Scientist: How does a small binder cover a greasy patch that has arginines along its edge?

Colleague: That is the problem on this DUF4412 domain-containing protein from Chitinophagaceae. Every structure and binding effect here is a computed estimate that experiments would have to confirm.

Scientist: The target is: MKQMIKAGFLFLFAGFVQAATAQQTYSEGMVTYNVVVNTGNNEPKAADLLDGATQKIWFKGVNTRTELSSILGKTVTLHDSKTGAAVVMNEYGEQKILIRMTKEDYDDRNNKYAGVQFELMPETKKIMGYNCKLAIAKLKDGTTFRVYYTTELAFQNKDYGAQFKNLPGFPLEYESEFQKMKVTYIADKVTFDPVPSVMFDVPKTGYREMTYEEIKKIRKN

The starting minibinder, our first incumbent, is: MDIEEMYLLLAFLLRERRRENPDFSSSDSNYTVPFKLPDGGIAYYFIDGDIDYFRKGDKVYKLL

The two are predicted to dock like this:
């Protein structure tokens, strides 16, 4: 019996090539995403007000600052990966609200992403010169979302998004859902310049402080 | 980022502002609360049938 079928089969398996990791791992930098809302509905919804917003994520050591700027105003999350604590600052018109979150509060806020898993897909895309691959995130409630990620870029701090836990790279395009609307984040700028430490300072005045428990009460109404 | 949390907080703050100013009373559905946008423009918040609305230009948005 000829071994050509076995040799052909082994040659196909031996042709499997792992992607080379040319990853640079940075301690500091910033990524900017443009926000696009899929308006599949004819009637305006609150999510449509996010179309054209900008999300920025700053990285410095254990700290991240995530800033969403929209027509409604600005929301900032400061997160300390060492303690797990966060501070959320909201500015809506003349109203400035500050919310202090313990690690337990922050984990509760992100609980829908706990245990997120990724199915790796064959699709590829180039974003800002980075080679990206598609993954499908699967949440514990059965919800899915699409992520294009790259292995060519990384930050030392991996705690920049609970929804990306276990993603084997850095997200450059991803989806979320709000009010049955698809909200898409598309990276268009990455920098690695030093980030000033004052970016992570918590204001001592000018904000009305609310507790995470108070915010949860609003949600239940 | 928790978008639902953002919108819940926004609606809560606007209802609070409306209650604190009698001229914006919910007993007259035509009354509106001005909301200053970051670009210097103005949007309007109002309540109709216990539902929160946000008007910007010609468009009316149901907040939640």
């Amino acid at each position: 019996m000829k071994q050509m079928i076995k040799a052909g089969f082994l040659f196909l398996f031996a042709g499997f090539v792992q992607a080379a990791t040319a990853q640079q791992t940075y301690s500091e930098g910033m990524v900017t995403y443009n926000v696009v809302v899929n308006t599949g509905n004819n009637e305006p919804k609150a999510a449509d007000l996010l179309d054209g917003a900008t999300q920025k994520i700053w990285f410095k050591g254990v700290n991240t600052r995530t800033e969403l700027s929209s027509i409604l105003g600005k929301t900032v999350t400061l997160h300390d990966s060492k303690t797990g604590a966060a501070v959320v600052m909201n500015e809506y018109g003349e109203q400035k609200i500050l919310i202090r979150m313990t690690k337990e509060d922050y984990d509760d806020r992100n609980n829908k992403y706990a245990g997120v898993q990724f199915e790796l897909m064959p699709e590829t895309k180039k974003i800002m010169g980075y080679n990206c691959k598609l993954a499908i995130a699967k949440l514990k409630d059965g919800t899915t979302f699409r992520v294009y990620y790259t292995t060519e870029l990384a930050f030392q701090n991996k705690d920049y998004g609970a929804q990306f836990k276990n993603l084997p790279g850095f997200p450059l395009e991803y989806e979320s859902e709000f009010q049955k609307m698809k909200v898409t984040y598309i990276a268009d700028k990455v920098t690695f310049d030093p980030v000033p430490s004052v970016m992570f300072d918590v204001p001592k005045t000018g904000y009305r402080e609310m507790t995470y428990e108070e915010i949860k009460k609003i949600r239940k109404n | 980022m928790d978008i639902e949390e953002m919108y819940l907080l926004l609606a809560f703050l606007l209802r609070e502002r409306r209650r604190e100013n009698p001229d914006f009373s919910s007993s007259d559905s035509n009354y509106t609360v001005p909301f200053k946008l970051p670009d210097g423009g103005i949007a309007y918040y109002f309540i109709d049938g216990d539902i929160d609305y946000f008007r910007k230009g010609d468009k009316v948005y149901k907040l939640l």

Round one tries binder mutations L10F and E16H. L10 touches target L72 and Y92, and E16 forms a salt bridge with target R208.

Colleague: Predicted affinity decreases sharply. F10 keeps the same partners, but H16 only grazes R208. A mostly neutral histidine probably cannot replace the acid, though the bulkier F10 may contribute.

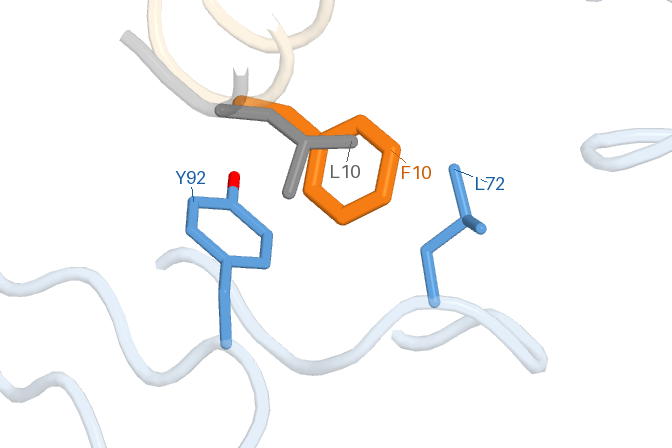
L10F beside target L72 and Y92, with the old side chain gray, the new orange and target residues blue. Only one of the repeated predictions is pictured each time, with dashes for its possible hydrogen bonds; the text follows the consensus of the predictions, so the two can differ.

Scientist: What about E16D with Y61V? Binder Y61 lies against target P44, D48 and L49.

Colleague: The pair is predicted to be very harmful. No reliable binding pose emerges, so blaming the shortened acid or the lost ring is guesswork.

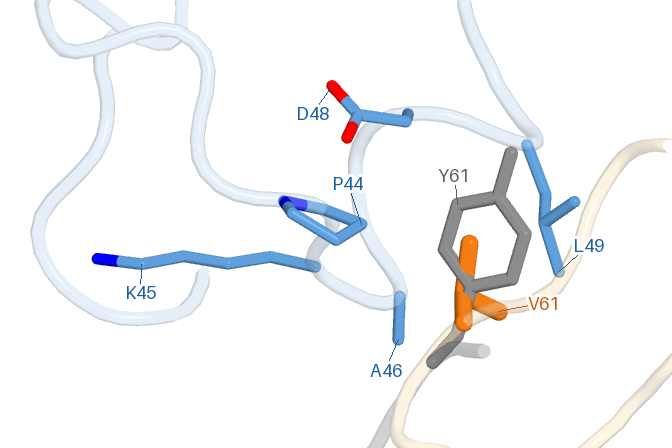
Y61V with target P44, D48 and L49.

Scientist: And E16D with F12D? The binder's F12 touches target I218.

Colleague: Predicted affinity decreases. D12 still meets I218 and pairs with target R219, but D16 loses R208, and binder D2 and E4 lose their bridges to R219. The new bridge apparently fails to compensate.

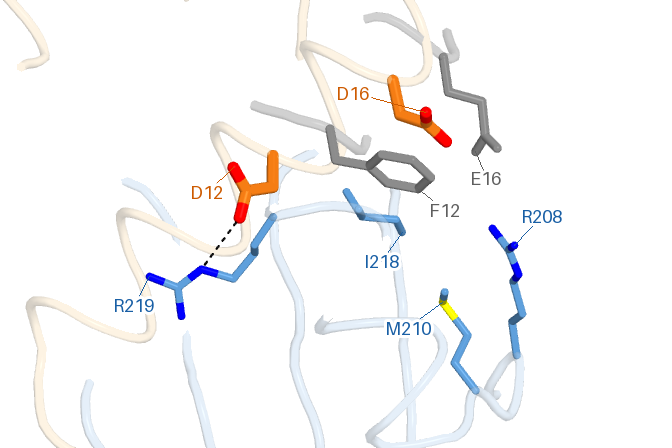
F12D and E16D with target R208, I218 and R219.

Scientist: Next come E5K and F35H. Binder E5 bridges to target R109 and touches I215, while F35 contacts target L72, Y92 and G93.

Colleague: Predicted affinity decreases steeply, leaving no trustworthy pose. Lysine may repel R109, and histidine may be too polar for its hydrophobic neighbors.

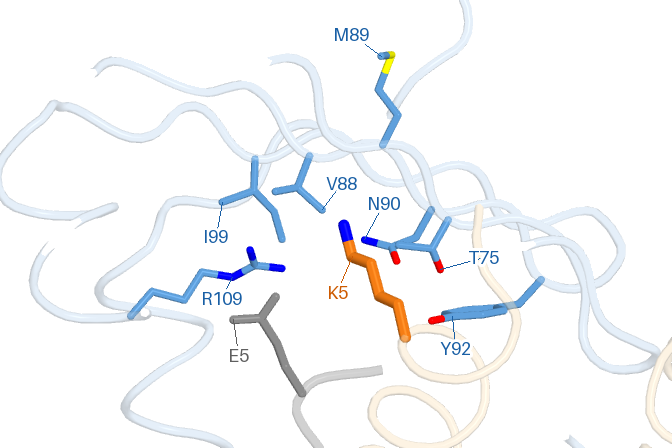
E5K, laid onto the earlier pose, near target Y92 and R109.

Scientist: Suppose those R208 and L72 contacts change through E16Y and F35V?

Colleague: That is predicted to be strongly harmful. Y16 only brushes R208, and V35 makes no lasting target contact. Tyrosine lacks the charge, and valine probably lacks the reach.

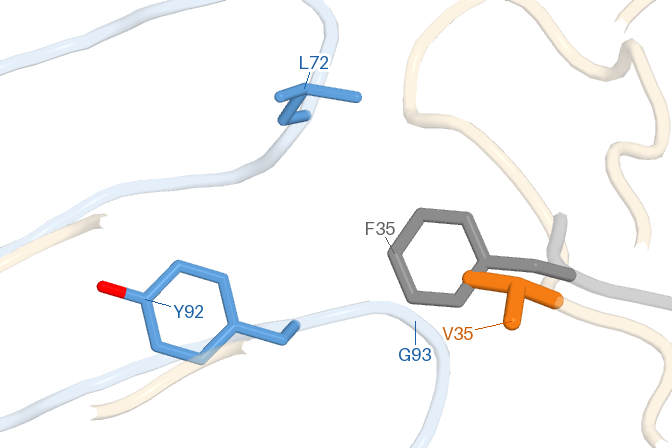
F35V with target L72, Y92 and G93.

Scientist: How about L13R and K62L? Binder L13 rests on target I97, and K62 skims target P44 and A46.

Colleague: Predicted affinity decreases greatly, and the pose becomes uncertain. Arginine plausibly suits neither I97 nor nearby R208, but K62L could also be responsible.

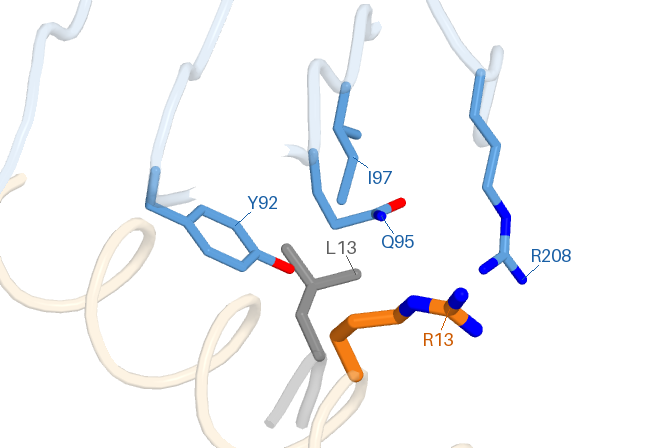
L13R with target Q95, I97 and R208.

Scientist: Now D2Q joins E16D, changing the binder acids that pair with R219 and R208.

Colleague: Together they are predicted to be harmful. D16 keeps its bridge this time, but Q2 trades R219 for contact with R109, and binder M6 loses its backbone hydrogen bond to Y92. The missing charge may matter.

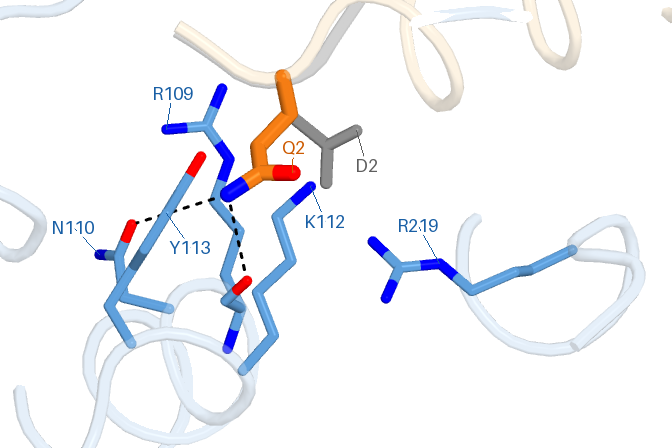
D2Q with target R109 and R219.

Scientist: What of Y7F and L64N? Binder Y7 hydrogen-bonds to the backbone of target A46 and touches A46, L50, L72 and F178. L64 grazes target Q179.

Colleague: Predicted affinity increases, making this the incumbent. F7 loses the hydrogen bond but keeps those neighbors and adds target L49, while N64 remains marginal. Binder K62 gains a backbone hydrogen bond with P44, and L63 reaches A46. This greasy pocket may prefer a ring without a hydroxyl, although neither mutation is tested alone.

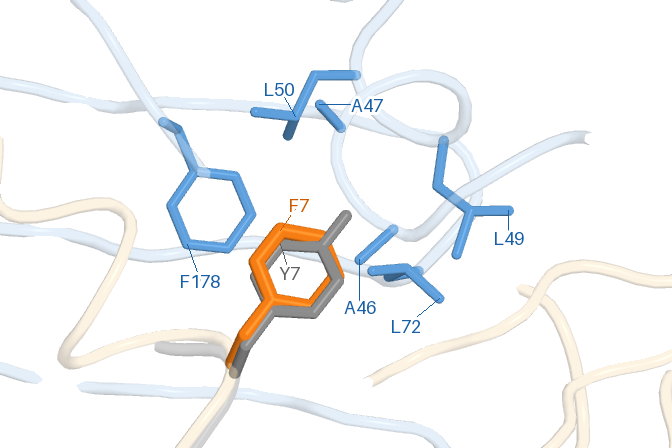
Y7F with target A46, L49, L50, L72 and F178.

Scientist: On that incumbent, what do L10A and L63P do? L10 meets L72 and Y92; L63 touches A46 and makes a backbone hydrogen bond to Q179.

Colleague: They are predicted to be very harmful, and the binder shifts. A10 retains only Y92, and P63 loses the hydrogen bond. Alanine likely leaves a gap, and proline has no backbone NH to donate.

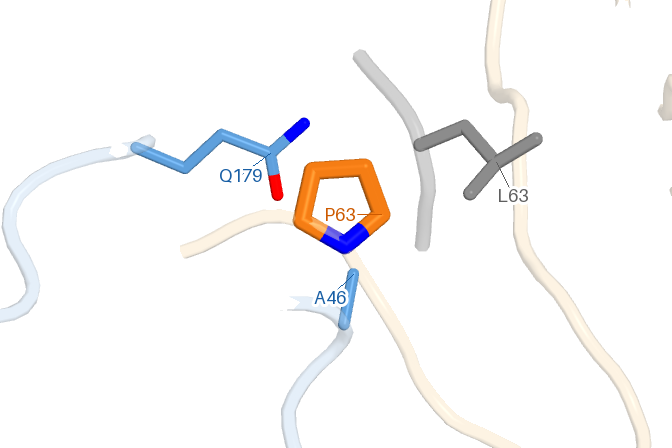
L63P with target A46 and Q179, the old binder laid onto the new pose.

Scientist: Take M1H with L37F. Binder M1 lies on target T66, L68 and T75, while L37 brushes target I71.

Colleague: Predicted affinity decreases. F37 settles against I71 and L72, but H1 makes only glancing contacts elsewhere. Losing methionine's flexible, nonpolar fit may outweigh the added ring.

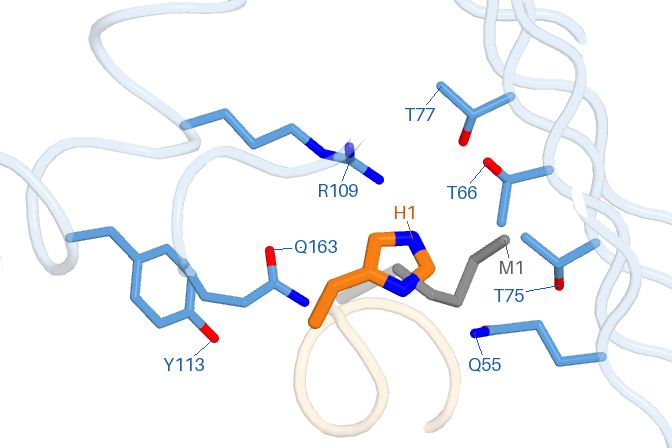
M1H with target Q55, T66, T75 and T77.

Scientist: And F54S with K56M? Binder F54 contacts L49 and L72, and K56 contacts I71.

Colleague: A large decrease in predicted affinity follows. Neither new residue stays on the target, and binder F35 loses L72 and Y92. F54 may help brace that hydrophobic cluster.

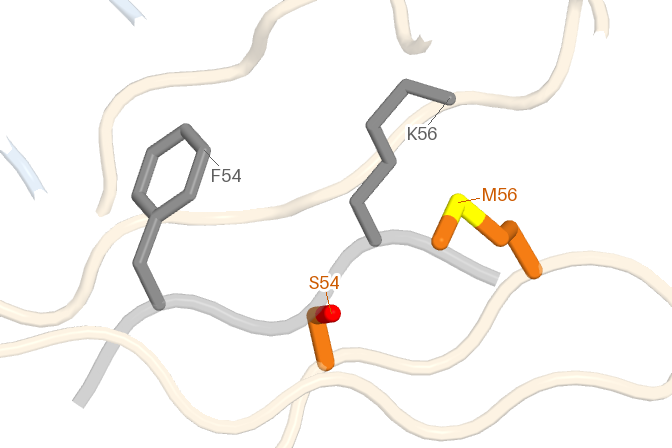
F54S and K56M, with the old binder laid onto the new pose.

Scientist: What if F54 changes through F54Y, while D2P replaces an acid paired with R219?

Colleague: The combination is predicted to be severely harmful. Y54 keeps L49 and L72, but P2 only skims R109, and both D2's and E4's bridges to R219 disappear. Disruption at the start of the helix seems plausible, though the hydroxyl may cost something too.

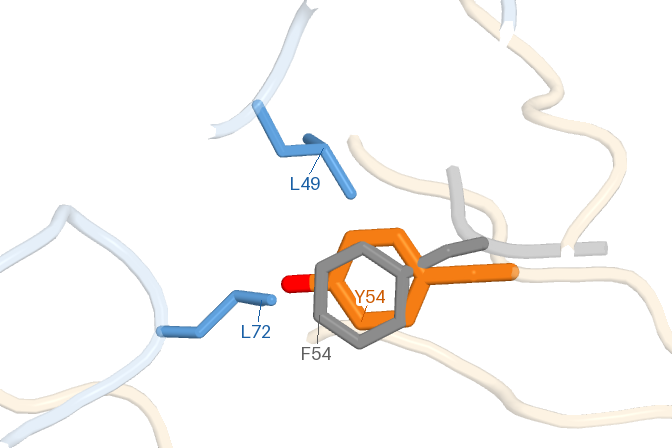
F54Y with target L49 and L72.

Scientist: Consider D2S and E4Q. Both binder acids pair with R219, and E4 also touches F178.

Colleague: Predicted affinity decreases. Q4 keeps F178, but neither replacement bridges to R219, suggesting that negative charge is useful here.

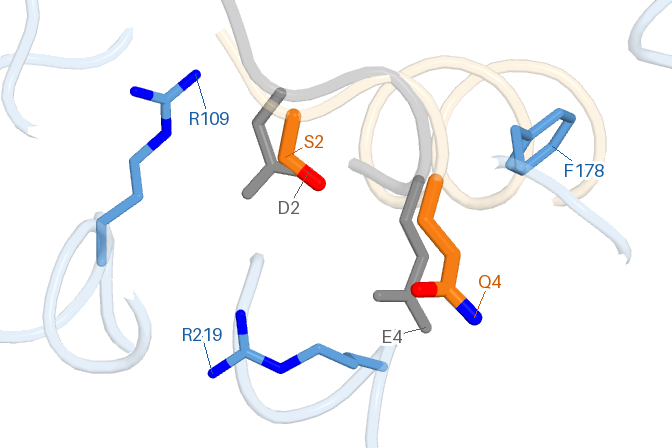
E4Q and D2S with target R109, F178 and R219.

Scientist: How do I3L and P38T fare? Binder I3 touches target L50, F178 and V183; P38 touches I71, L72 and G73.

Colleague: They are predicted to be helpful and join the incumbent. L3 keeps the same partners, while T38 hydrogen-bonds to the backbone of target S70 and I71. Threonine offers a hydroxyl and a backbone NH that proline lacks, which may explain the gain, though leucine could also fit its helix better.

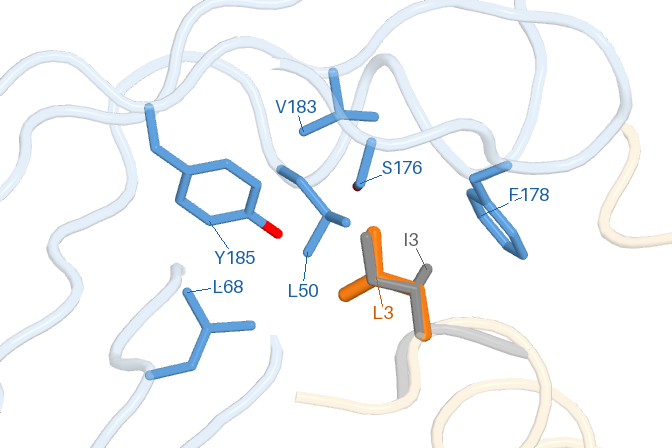
I3L with target L50, F178 and V183.

Scientist: Then F12Y and V60I? F12 rests on I218, and binder V60 grazes P44.

Colleague: Predicted affinity decreases sharply, and the pose moves. Y12 adds target M210, I60 makes no steady contact, and M6 loses its hydrogen bond to Y92. These contacts do not clearly explain so large a loss.

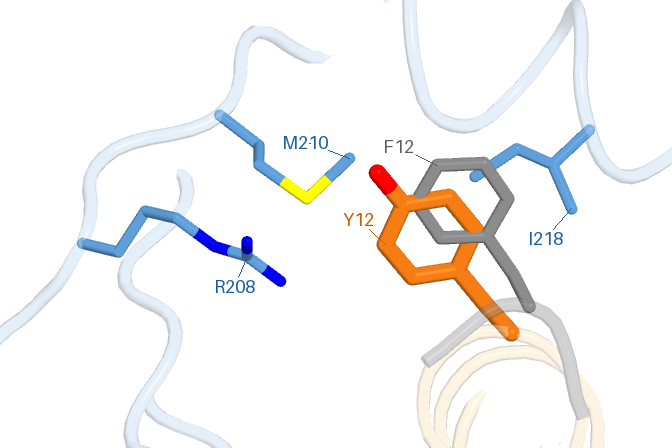
F12Y with target R208, M210 and I218.

Scientist: Which design comes out best?

Colleague: The one carrying I3L, Y7F, P38T and L64N, with a confidently modelled interface and predicted affinity far above the start: MDLEEMFLLLAFLLRERRRENPDFSSSDSNYTVPFKLTDGGIAYYFIDGDIDYFRKGDKVYKLN

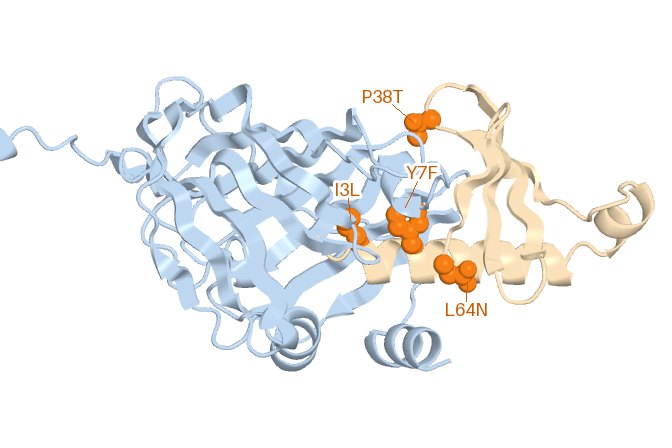
The final complex, target pale blue and binder pale orange, with changed side chains as orange spheres.

Scientist: So what does this target want?

Colleague: The predictions favor a nonpolar helix face, with binder L3 and F7 against target L50 and F178, M1 and M6 on L68 and T75, L9 and L10 on Y92, F12 on I218, and L13 on I97. Beyond the helix, they favor aromatic F35 and F54 at L72, Y61 at L49, and backbone hydrogen bonds from T38, K62 and L63. Glutamates at binder positions 5 and 16 meet R109 and R208. The acids at 2 and 4 also seem worth keeping, although their R219 bridges are absent from the final model.

Since mutations come in pairs, individual effects remain inferences. Still, the predictions argue against removing those acids, shrinking the hydrophobic anchors, or putting positive charge near the target's arginines.